The target is the Lmo0379 protein of Listeria.

Target sequence: MFKIIESKIKSQGQLSYFKDSHEFISEPRINSDTTILVGYIYIGFDSEYNESTQIWGFHHDFNWKSSKLTPPKFIQGKIILNEDFINPGESKRIGAANSWETIYDESSGWLRFGGVNNSVETCYVEFFPNTIMGIDENGDITELWLCPTLK

Starting minibinder sequence: MTFFERLAEVKDEFDVDLEVEQESDNEFEVEVEAPSEQTAWEAIFAFMDVFIDEAGGSFIEHSMKSKGNKLTVKLTARGLKLTLDVDIDDDDN

All structures and binding effects described here are computed predictions that await experimental testing.

For the W41Y variant, the predicted binding affinity holds roughly steady. In the binder's second helix, Trp41 packs against target Ser21, His22, Phe58, His60 and Phe62. The smaller tyrosine retains only the His22 and Phe62 packing but hydrogen-bonds to the Ser21 backbone. This bond, with new contacts from binder Phe59, Ile60 and Ser66, may offset the lost surface. The starting design remains the parent sequence.

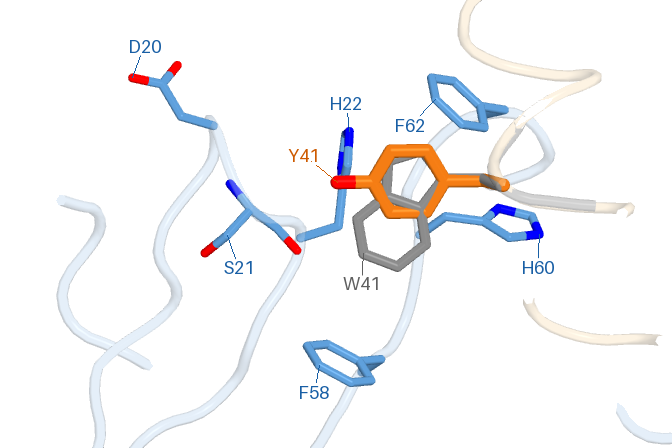
W41Y is shown with target Ser21, His22, Phe58, His60 and Phe62, with the old side chain gray, the new one orange and target residues blue. These views use one predicted model apiece and draw its polar contacts as dashes; the text follows the consensus of the predictions, so the two can differ.

The modelled interface of I52P with the target is far worse than that of the parent sequence. Binder Ile52, in the second helix, lies against target Leu37 and Arg93, whereas the proline variant cannot be placed on the target reliably. Proline lacks the amide hydrogen used in helical hydrogen bonding, so it may distort the helix as well as remove a hydrophobic contact. The mutation is discarded.

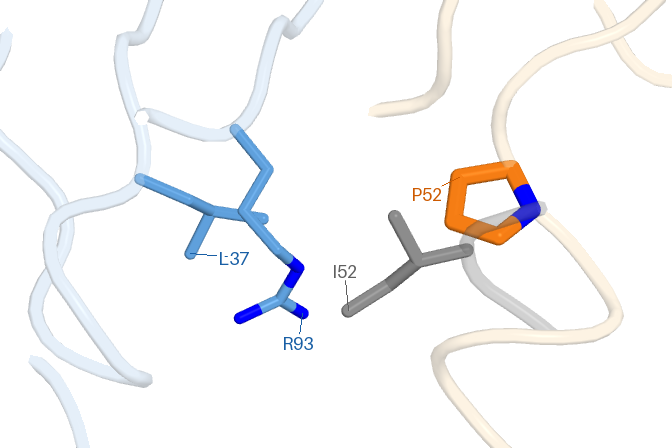
I52P is shown with target Leu37 and Arg93.

I44L pushes predicted binding upward. Neither isoleucine nor leucine at this position in the binder's second helix touches the target consistently. The gains appear in a binder loop, where Ser58 forms a backbone-to-backbone hydrogen bond with target Ser91, and Phe59 and Ile60 pack against target Gly89 and Ser91, respectively. Leucine suits helices better than β-branched isoleucine and may help the binder settle, although the contacts do not establish a mechanism. I44L becomes the parent sequence.

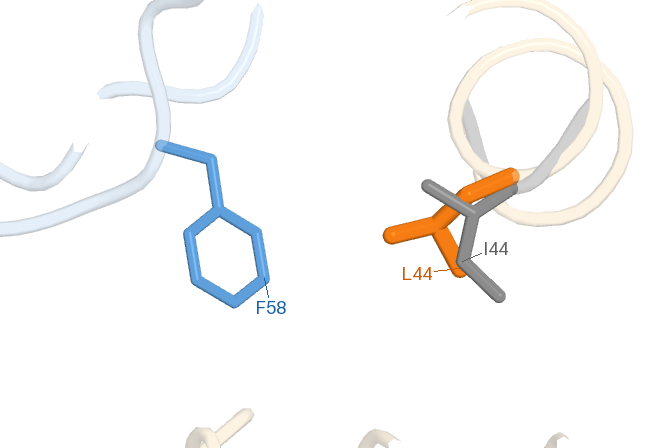
I44L is shown with target Phe58.

For the W41F+S58P+F59Y variant, the predicted affinity declines sharply. Binder Phe41 reaches only His22 and Phe62 of the target, giving up Ser21, Phe58 and His60. In the binder loop, Pro58 preserves backbone bonding to target Ser91, and Tyr59 forms hydrogen bonds to the backbones of target Ser32 and Gly89. Binder Lys67 loses its contacts with target Asp20 and Ser21. Reduced aromatic coverage or a constrained loop could be responsible, but this variant cannot separate them, and it is not retained.

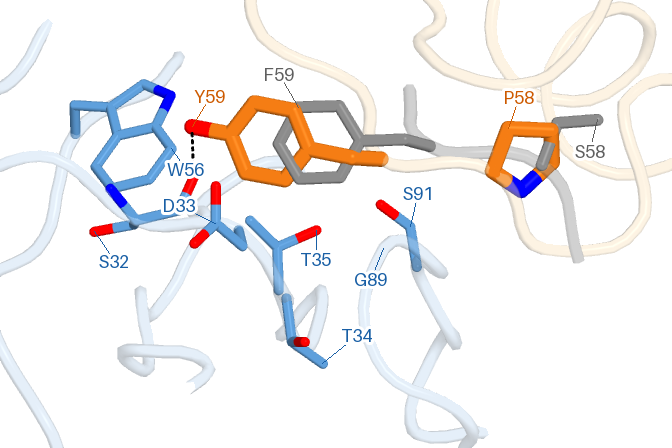
F59Y and S58P are shown with target Ser32, Asp33, Thr34, Thr35, Gly89 and Ser91.

The modelled interface of W41Y, now combined with the inherited Leu44, is worse than that of the parent sequence. Binder Tyr41 again bonds to the backbone of target Ser21 and again fails to reach target Phe58 and His60. This time, the backbone bond between binder Ser58 and target Ser91 also disappears. A substitution tolerated in the starting design thus appears costly in the improved one, and Trp41 is kept.

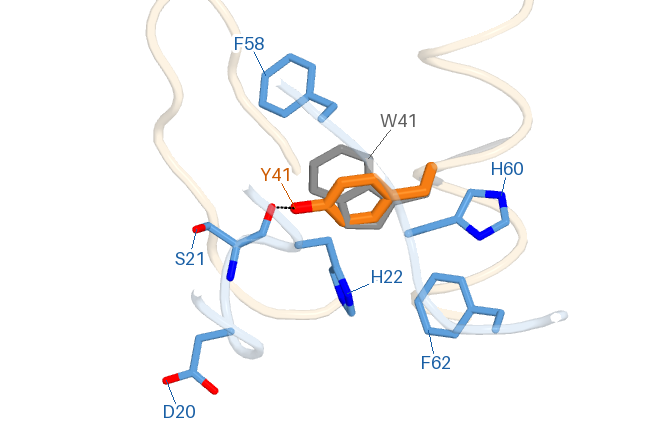
W41Y is shown in the Leu44 background with target Ser21, His22, Phe58, His60 and Phe62.

W41F alone pushes predicted binding downward. Binder Phe41 contacts target His22 and Phe62 but not Ser21, Phe58 or His60, and it has no hydroxyl with which to compensate. Together with the tyrosine variants, this suggests that a single ring is too small to span the aromatic patch covered by tryptophan. The parent sequence is unchanged.

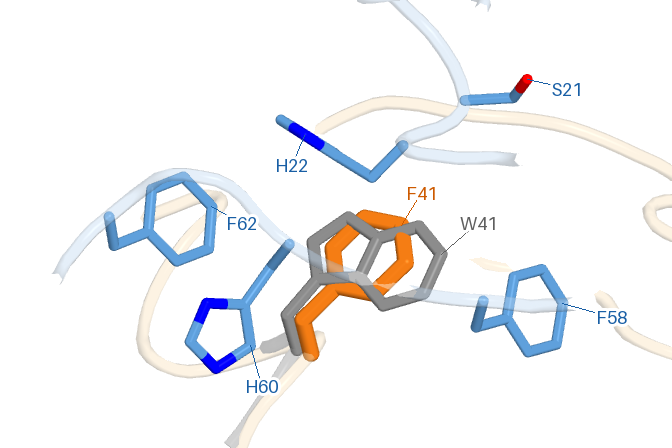
W41F is shown with target Ser21, His22, Phe58, His60 and Phe62.

For the F45Y+D49S+E61R variant, the predicted affinity falls steeply. In the binder's second helix, Asp49 hydrogen-bonds to target Tyr40 and forms a salt bridge with target Arg93, and the short, neutral serine does neither. Binder Tyr45 adds packing against target His59 but loses a backbone hydrogen bond to Tyr40, while binder Arg61, in the third strand, makes no consistent contact. The binder shifts, drawing its Trp41 away from target Phe58 and His60. The lost charge pair is a plausible cause, though it is not isolated here, and all three mutations are dropped.

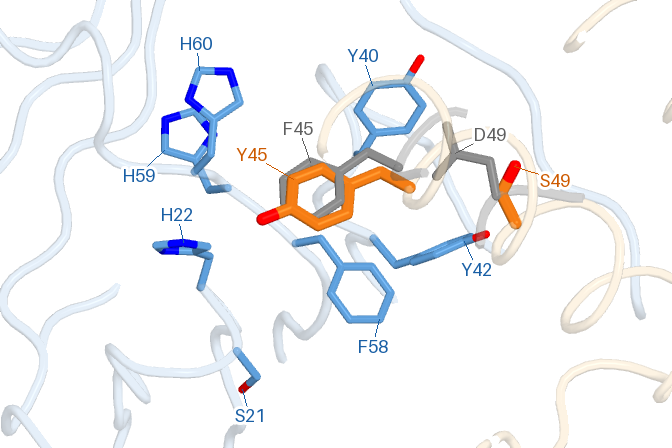
F45Y and D49S are shown with target Tyr40, Tyr42, Phe58, His59 and His60, with the old binder superimposed on the new pose.

The modelled interface of F59Y is better than that of the parent sequence. Binder Phe59 rests on target Asp33, Thr34, Thr35 and Gly89. Tyrosine preserves this packing and adds a hydrogen bond to the backbone of target Ser32. A hydroxyl-bearing ring appears to suit this polar surface, even though backbone bonds from binder Phe45 and Ser58 are lost. The earlier failure of W41F+S58P+F59Y therefore probably arose from its other mutations or from their combination. F59Y joins I44L in the parent sequence.

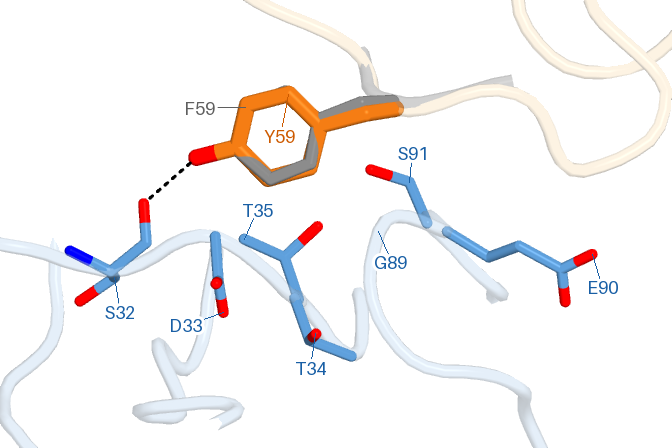
F59Y is shown with target Ser32, Asp33, Thr34, Thr35 and Gly89.

H62I pushes predicted binding sharply downward. In the binder's third strand, His62 hydrogen-bonds to target Tyr42 and packs against both Tyr42 and Phe58. Isoleucine has no polar side-chain atoms and keeps only the Phe58 contact. The bond from binder Tyr59 to target Ser32 is also lost, so the disturbance seems to extend into the adjacent loop. The mutation is rejected.

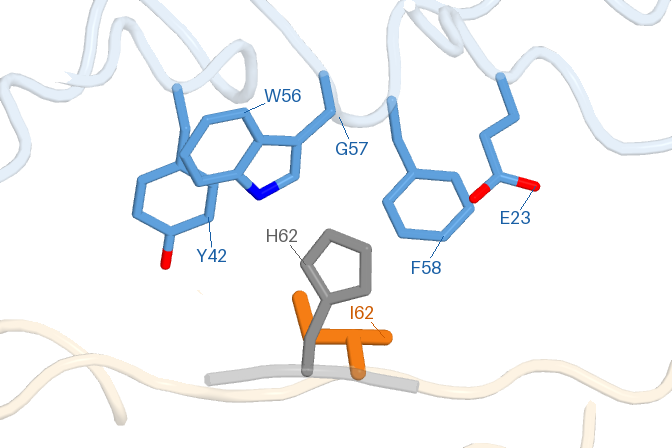
H62I is shown with target Tyr42 and Phe58.

For the H62L variant, the predicted affinity also declines sharply. Binder Leu62 packs against target Phe58 but loses Tyr42 entirely, and binder Trp41 and Ile60 lose contact with target His60 and Ser91, respectively. Two differently branched hydrophobic residues give the same result, which suggests that this position needs a polar partner for target Tyr42. The parent sequence keeps His62.

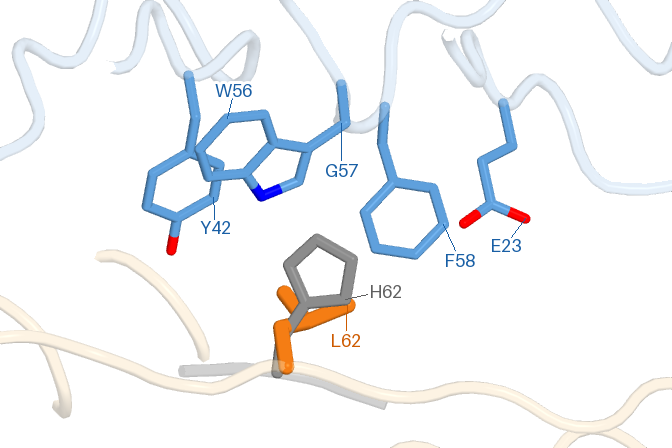
H62L is shown with target Tyr42 and Phe58.

The modelled interface of E37Q+Y59L+L75V is far worse than that of the parent sequence. Binder Leu59 touches only target Thr35, losing the Ser32 hydrogen bond and the packing against Asp33, Thr34 and Gly89. In the binder's second helix, Gln37 still lies against target Phe62 but lacks the hydrogen bond that glutamate makes to His22. Binder Val75, in the fourth strand, loses a marginal contact with target Tyr42. Removal of the ring at position 59 is the largest local change, although its share of the decline is unknown. None of these mutations is kept.

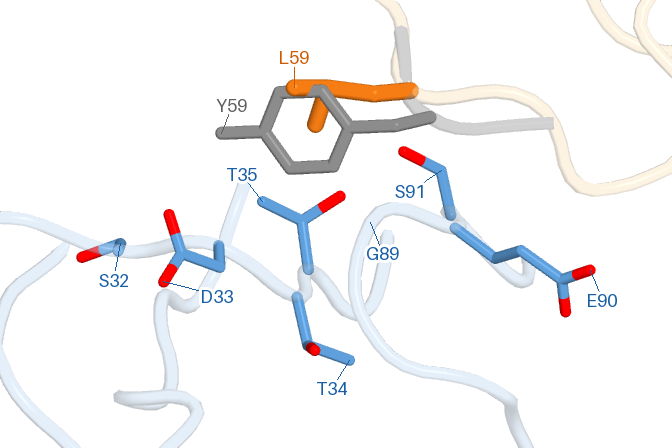
Y59L is shown with target Ser32, Asp33, Thr34, Thr35 and Gly89.

F45E+H62Q+L84I pushes predicted binding upward. Binder Glu45 retains the packing of phenylalanine against target Tyr40 and Phe58, while replacing its nonpolar contact with His60 by a hydrogen bond. Binder Gln62 gives up target Phe58 but still bonds to and packs against Tyr42, consistent with a need for a polar group there. Position 84, in the binder's fifth strand, has no stable target contact with either residue. Binder Leu44 now reaches target Phe58, and binder Ser66 packs against target Ser21. No single mutation can be credited, and all three enter the parent sequence.

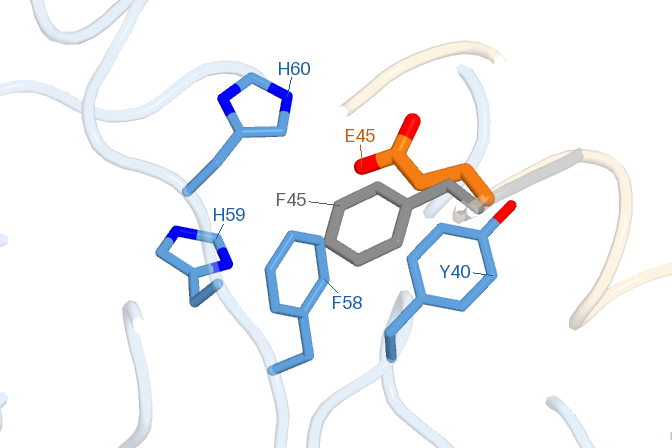
F45E is shown with target Tyr40, Phe58 and His60.

For the I60F+S66N+L75Y variant, the predicted affinity declines. In the binder loop, Phe60 keeps target Ser91 but exchanges Tyr42 for Leu37, Lys92 and Arg93. Binder Asn66, in the third strand, moves its hydrogen bond from the backbone of target Asp20 to that of Ser21, and binder Tyr75 only grazes target Arg93. The binder is repositioned, and its Leu44, Glu45 and Met48 all leave target Phe58. The larger side chains may gain peripheral contacts at the expense of central packing. The variant is set aside.

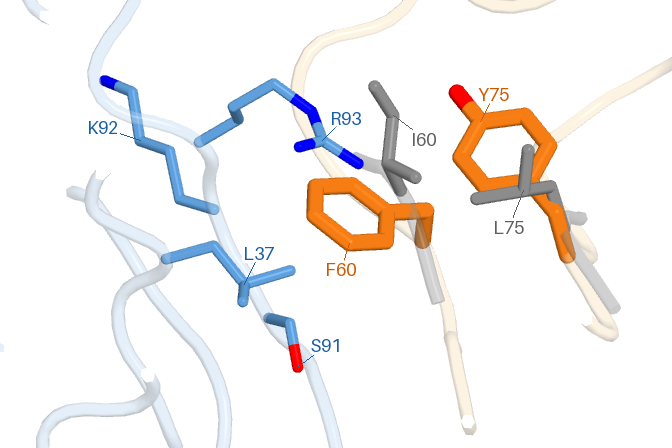
I60F and L75Y are shown with target Leu37, Ser91, Lys92 and Arg93, with the old binder superimposed on the new pose.

The modelled interface of L44F+I60A+M64L is far worse than that of the parent sequence. Binder Phe44 contacts target Tyr40 instead of Phe58, and the small binder Ala60 loses target Tyr42 and the backbone bond to Ser91. In the binder's third strand, Leu64 keeps target Phe58 but not the Glu23 contact made by methionine. The pose changes, separating binder Glu45 and Met48 from target Phe58 and breaking the bond from binder Tyr59 to target Ser32. Disrupted packing around Phe58 may again contribute, and the mutations are not carried forward.

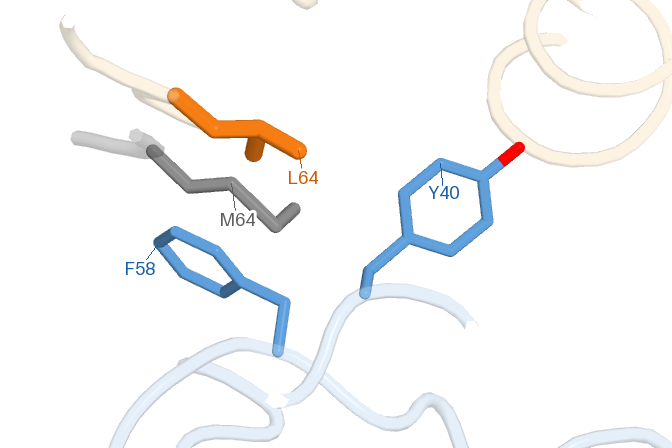
M64L is shown with target Tyr40 and Phe58, with the old binder superimposed on the new pose.

Q62L+M64F+L71I pushes predicted binding strongly downward. Binder Leu62 loses the hydrogen bond to target Tyr42 and makes no lasting contact in its place. Binder Phe64 retains target Phe58 but loses Glu23, and binder Ile71, in the fourth strand, no longer reaches target Ser21. Binder Tyr59 also loses its bond to target Ser32. The result agrees with the earlier hydrophobic substitutions at position 62, although the other two mutations may add to the cost. The parent sequence stands.

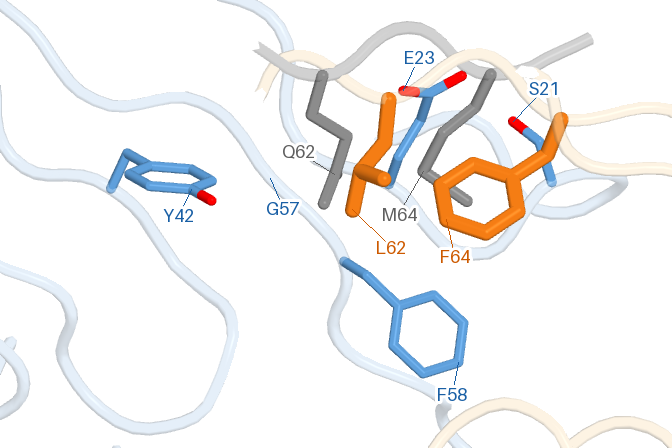
M64F and Q62L are shown with target Ser21, Glu23, Tyr42 and Phe58.

For the E37Y+L44H+L71S variant, the predicted affinity drops markedly. Binder Glu37 lies close to the like-charged target Asp61, and tyrosine removes this pairing while still packing against Phe62. However, binder His44 and Ser71 lose their contacts with target Phe58 and Ser21, respectively. Replacing two leucines with polar residues probably outweighs any electrostatic relief and may also loosen the binder's own fold. The variant is discarded.

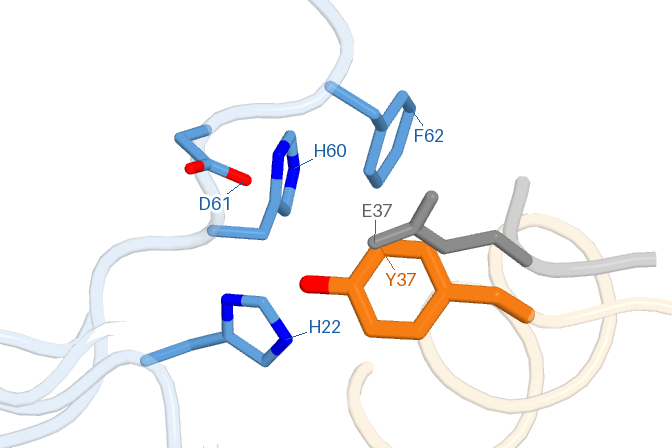
E37Y is shown with target His22, His60, Asp61 and Phe62.

The modelled interface of E37M+L71I+L75A is far worse than that of the parent sequence. Binder Met37 also removes the charge near target Asp61, and it packs against His60 and Phe62. Binder Ile71 leaves target Ser21 and just brushes His60, while binder Ala75 is out of contact. In the shifted complex, binder Trp41, Leu44 and Glu45 lose target His22, Phe58 and Tyr40, respectively. The strand mutations may alter how the helix is supported, but the contacts do not identify a cause. None of the three is adopted.

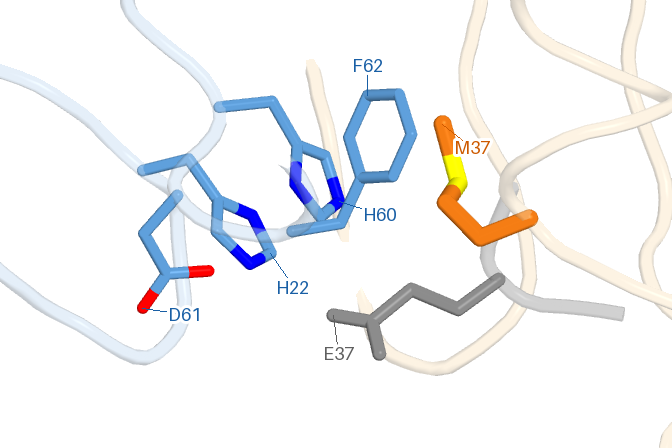
E37M is shown with target His22, His60, Asp61 and Phe62, with the old binder superimposed on the new pose.

D49I pushes predicted binding sharply downward. Isoleucine forfeits both the hydrogen bond to target Tyr40 and the salt bridge with target Arg93, and forms no stable contact of its own. Binder Leu44 and Glu45 also leave target Phe58, and binder Tyr59 loses its bond to target Ser32. This single mutation suggests that the carboxylate helps anchor the whole helix, in line with the earlier variant containing D49S. Asp49 is retained.

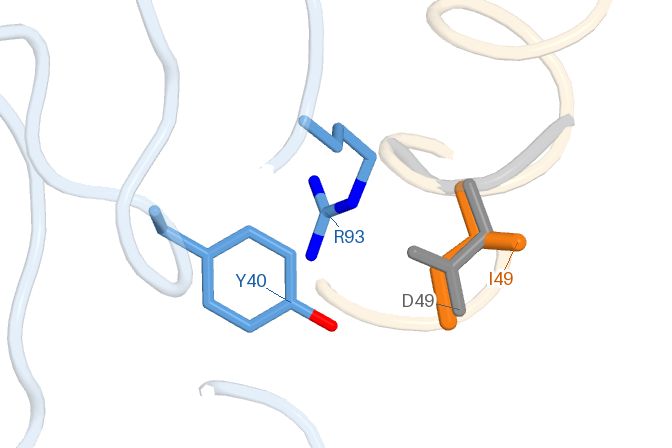
D49I is shown with target Tyr40 and Arg93.

The best design overall carries I44L+F45E+F59Y+H62Q+L84I. Its predicted binding is far better than that of the starting design, and its interface is modelled with confidence.

Final minibinder sequence: MTFFERLAEVKDEFDVDLEVEQESDNEFEVEVEAPSEQTAWEALEAFMDVFIDEAGGSYIEQSMKSKGNKLTVKLTARGLKLTIDVDIDDDDN

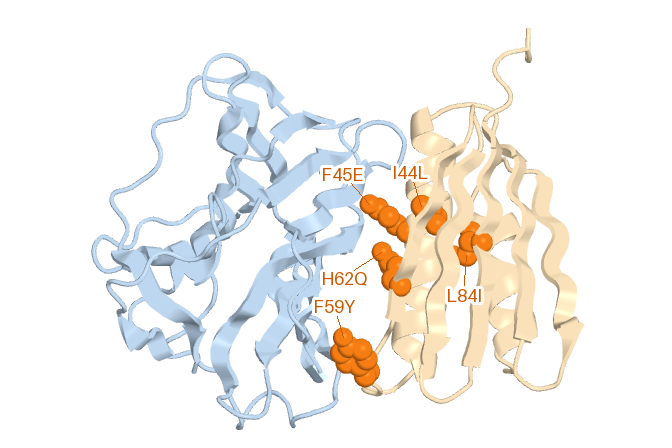
The final complex is shown with the target pale blue, the binder pale orange and the side chains that differ from the starting design as orange spheres.

The predictions favor a binder that covers the target's aromatic surface and secures it with specific polar contacts. On the binder helix, they favor the large ring of Trp41 across target His22, Phe58 and His60, with Leu44 and Met48 against Phe58 and Ile52 against Leu37 and Arg93. An acidic residue at binder position 49 is preferred for target Tyr40 and Arg93, and Glu45 offers a hydrogen bond to target His60, although its benefit is seen only in combination. In the binder's loop and third strand, the models favor Tyr59 for packing along target Asp33 to Thr35 and bonding to Ser32, a medium-sized hydrophobic residue such as Ile60 beside target Tyr42 and Ser91, and glutamine or histidine at position 62 to bond to target Tyr42.

The predictions disfavor proline at binder position 52, smaller rings at 41 once Leu44 is present, and aliphatic replacements at 49 or 62. Less certainly, they disfavor combinations that pull the helix away from target Phe58 or replace binder Leu71 or Leu75, despite the limited contact those two leucines make with the target.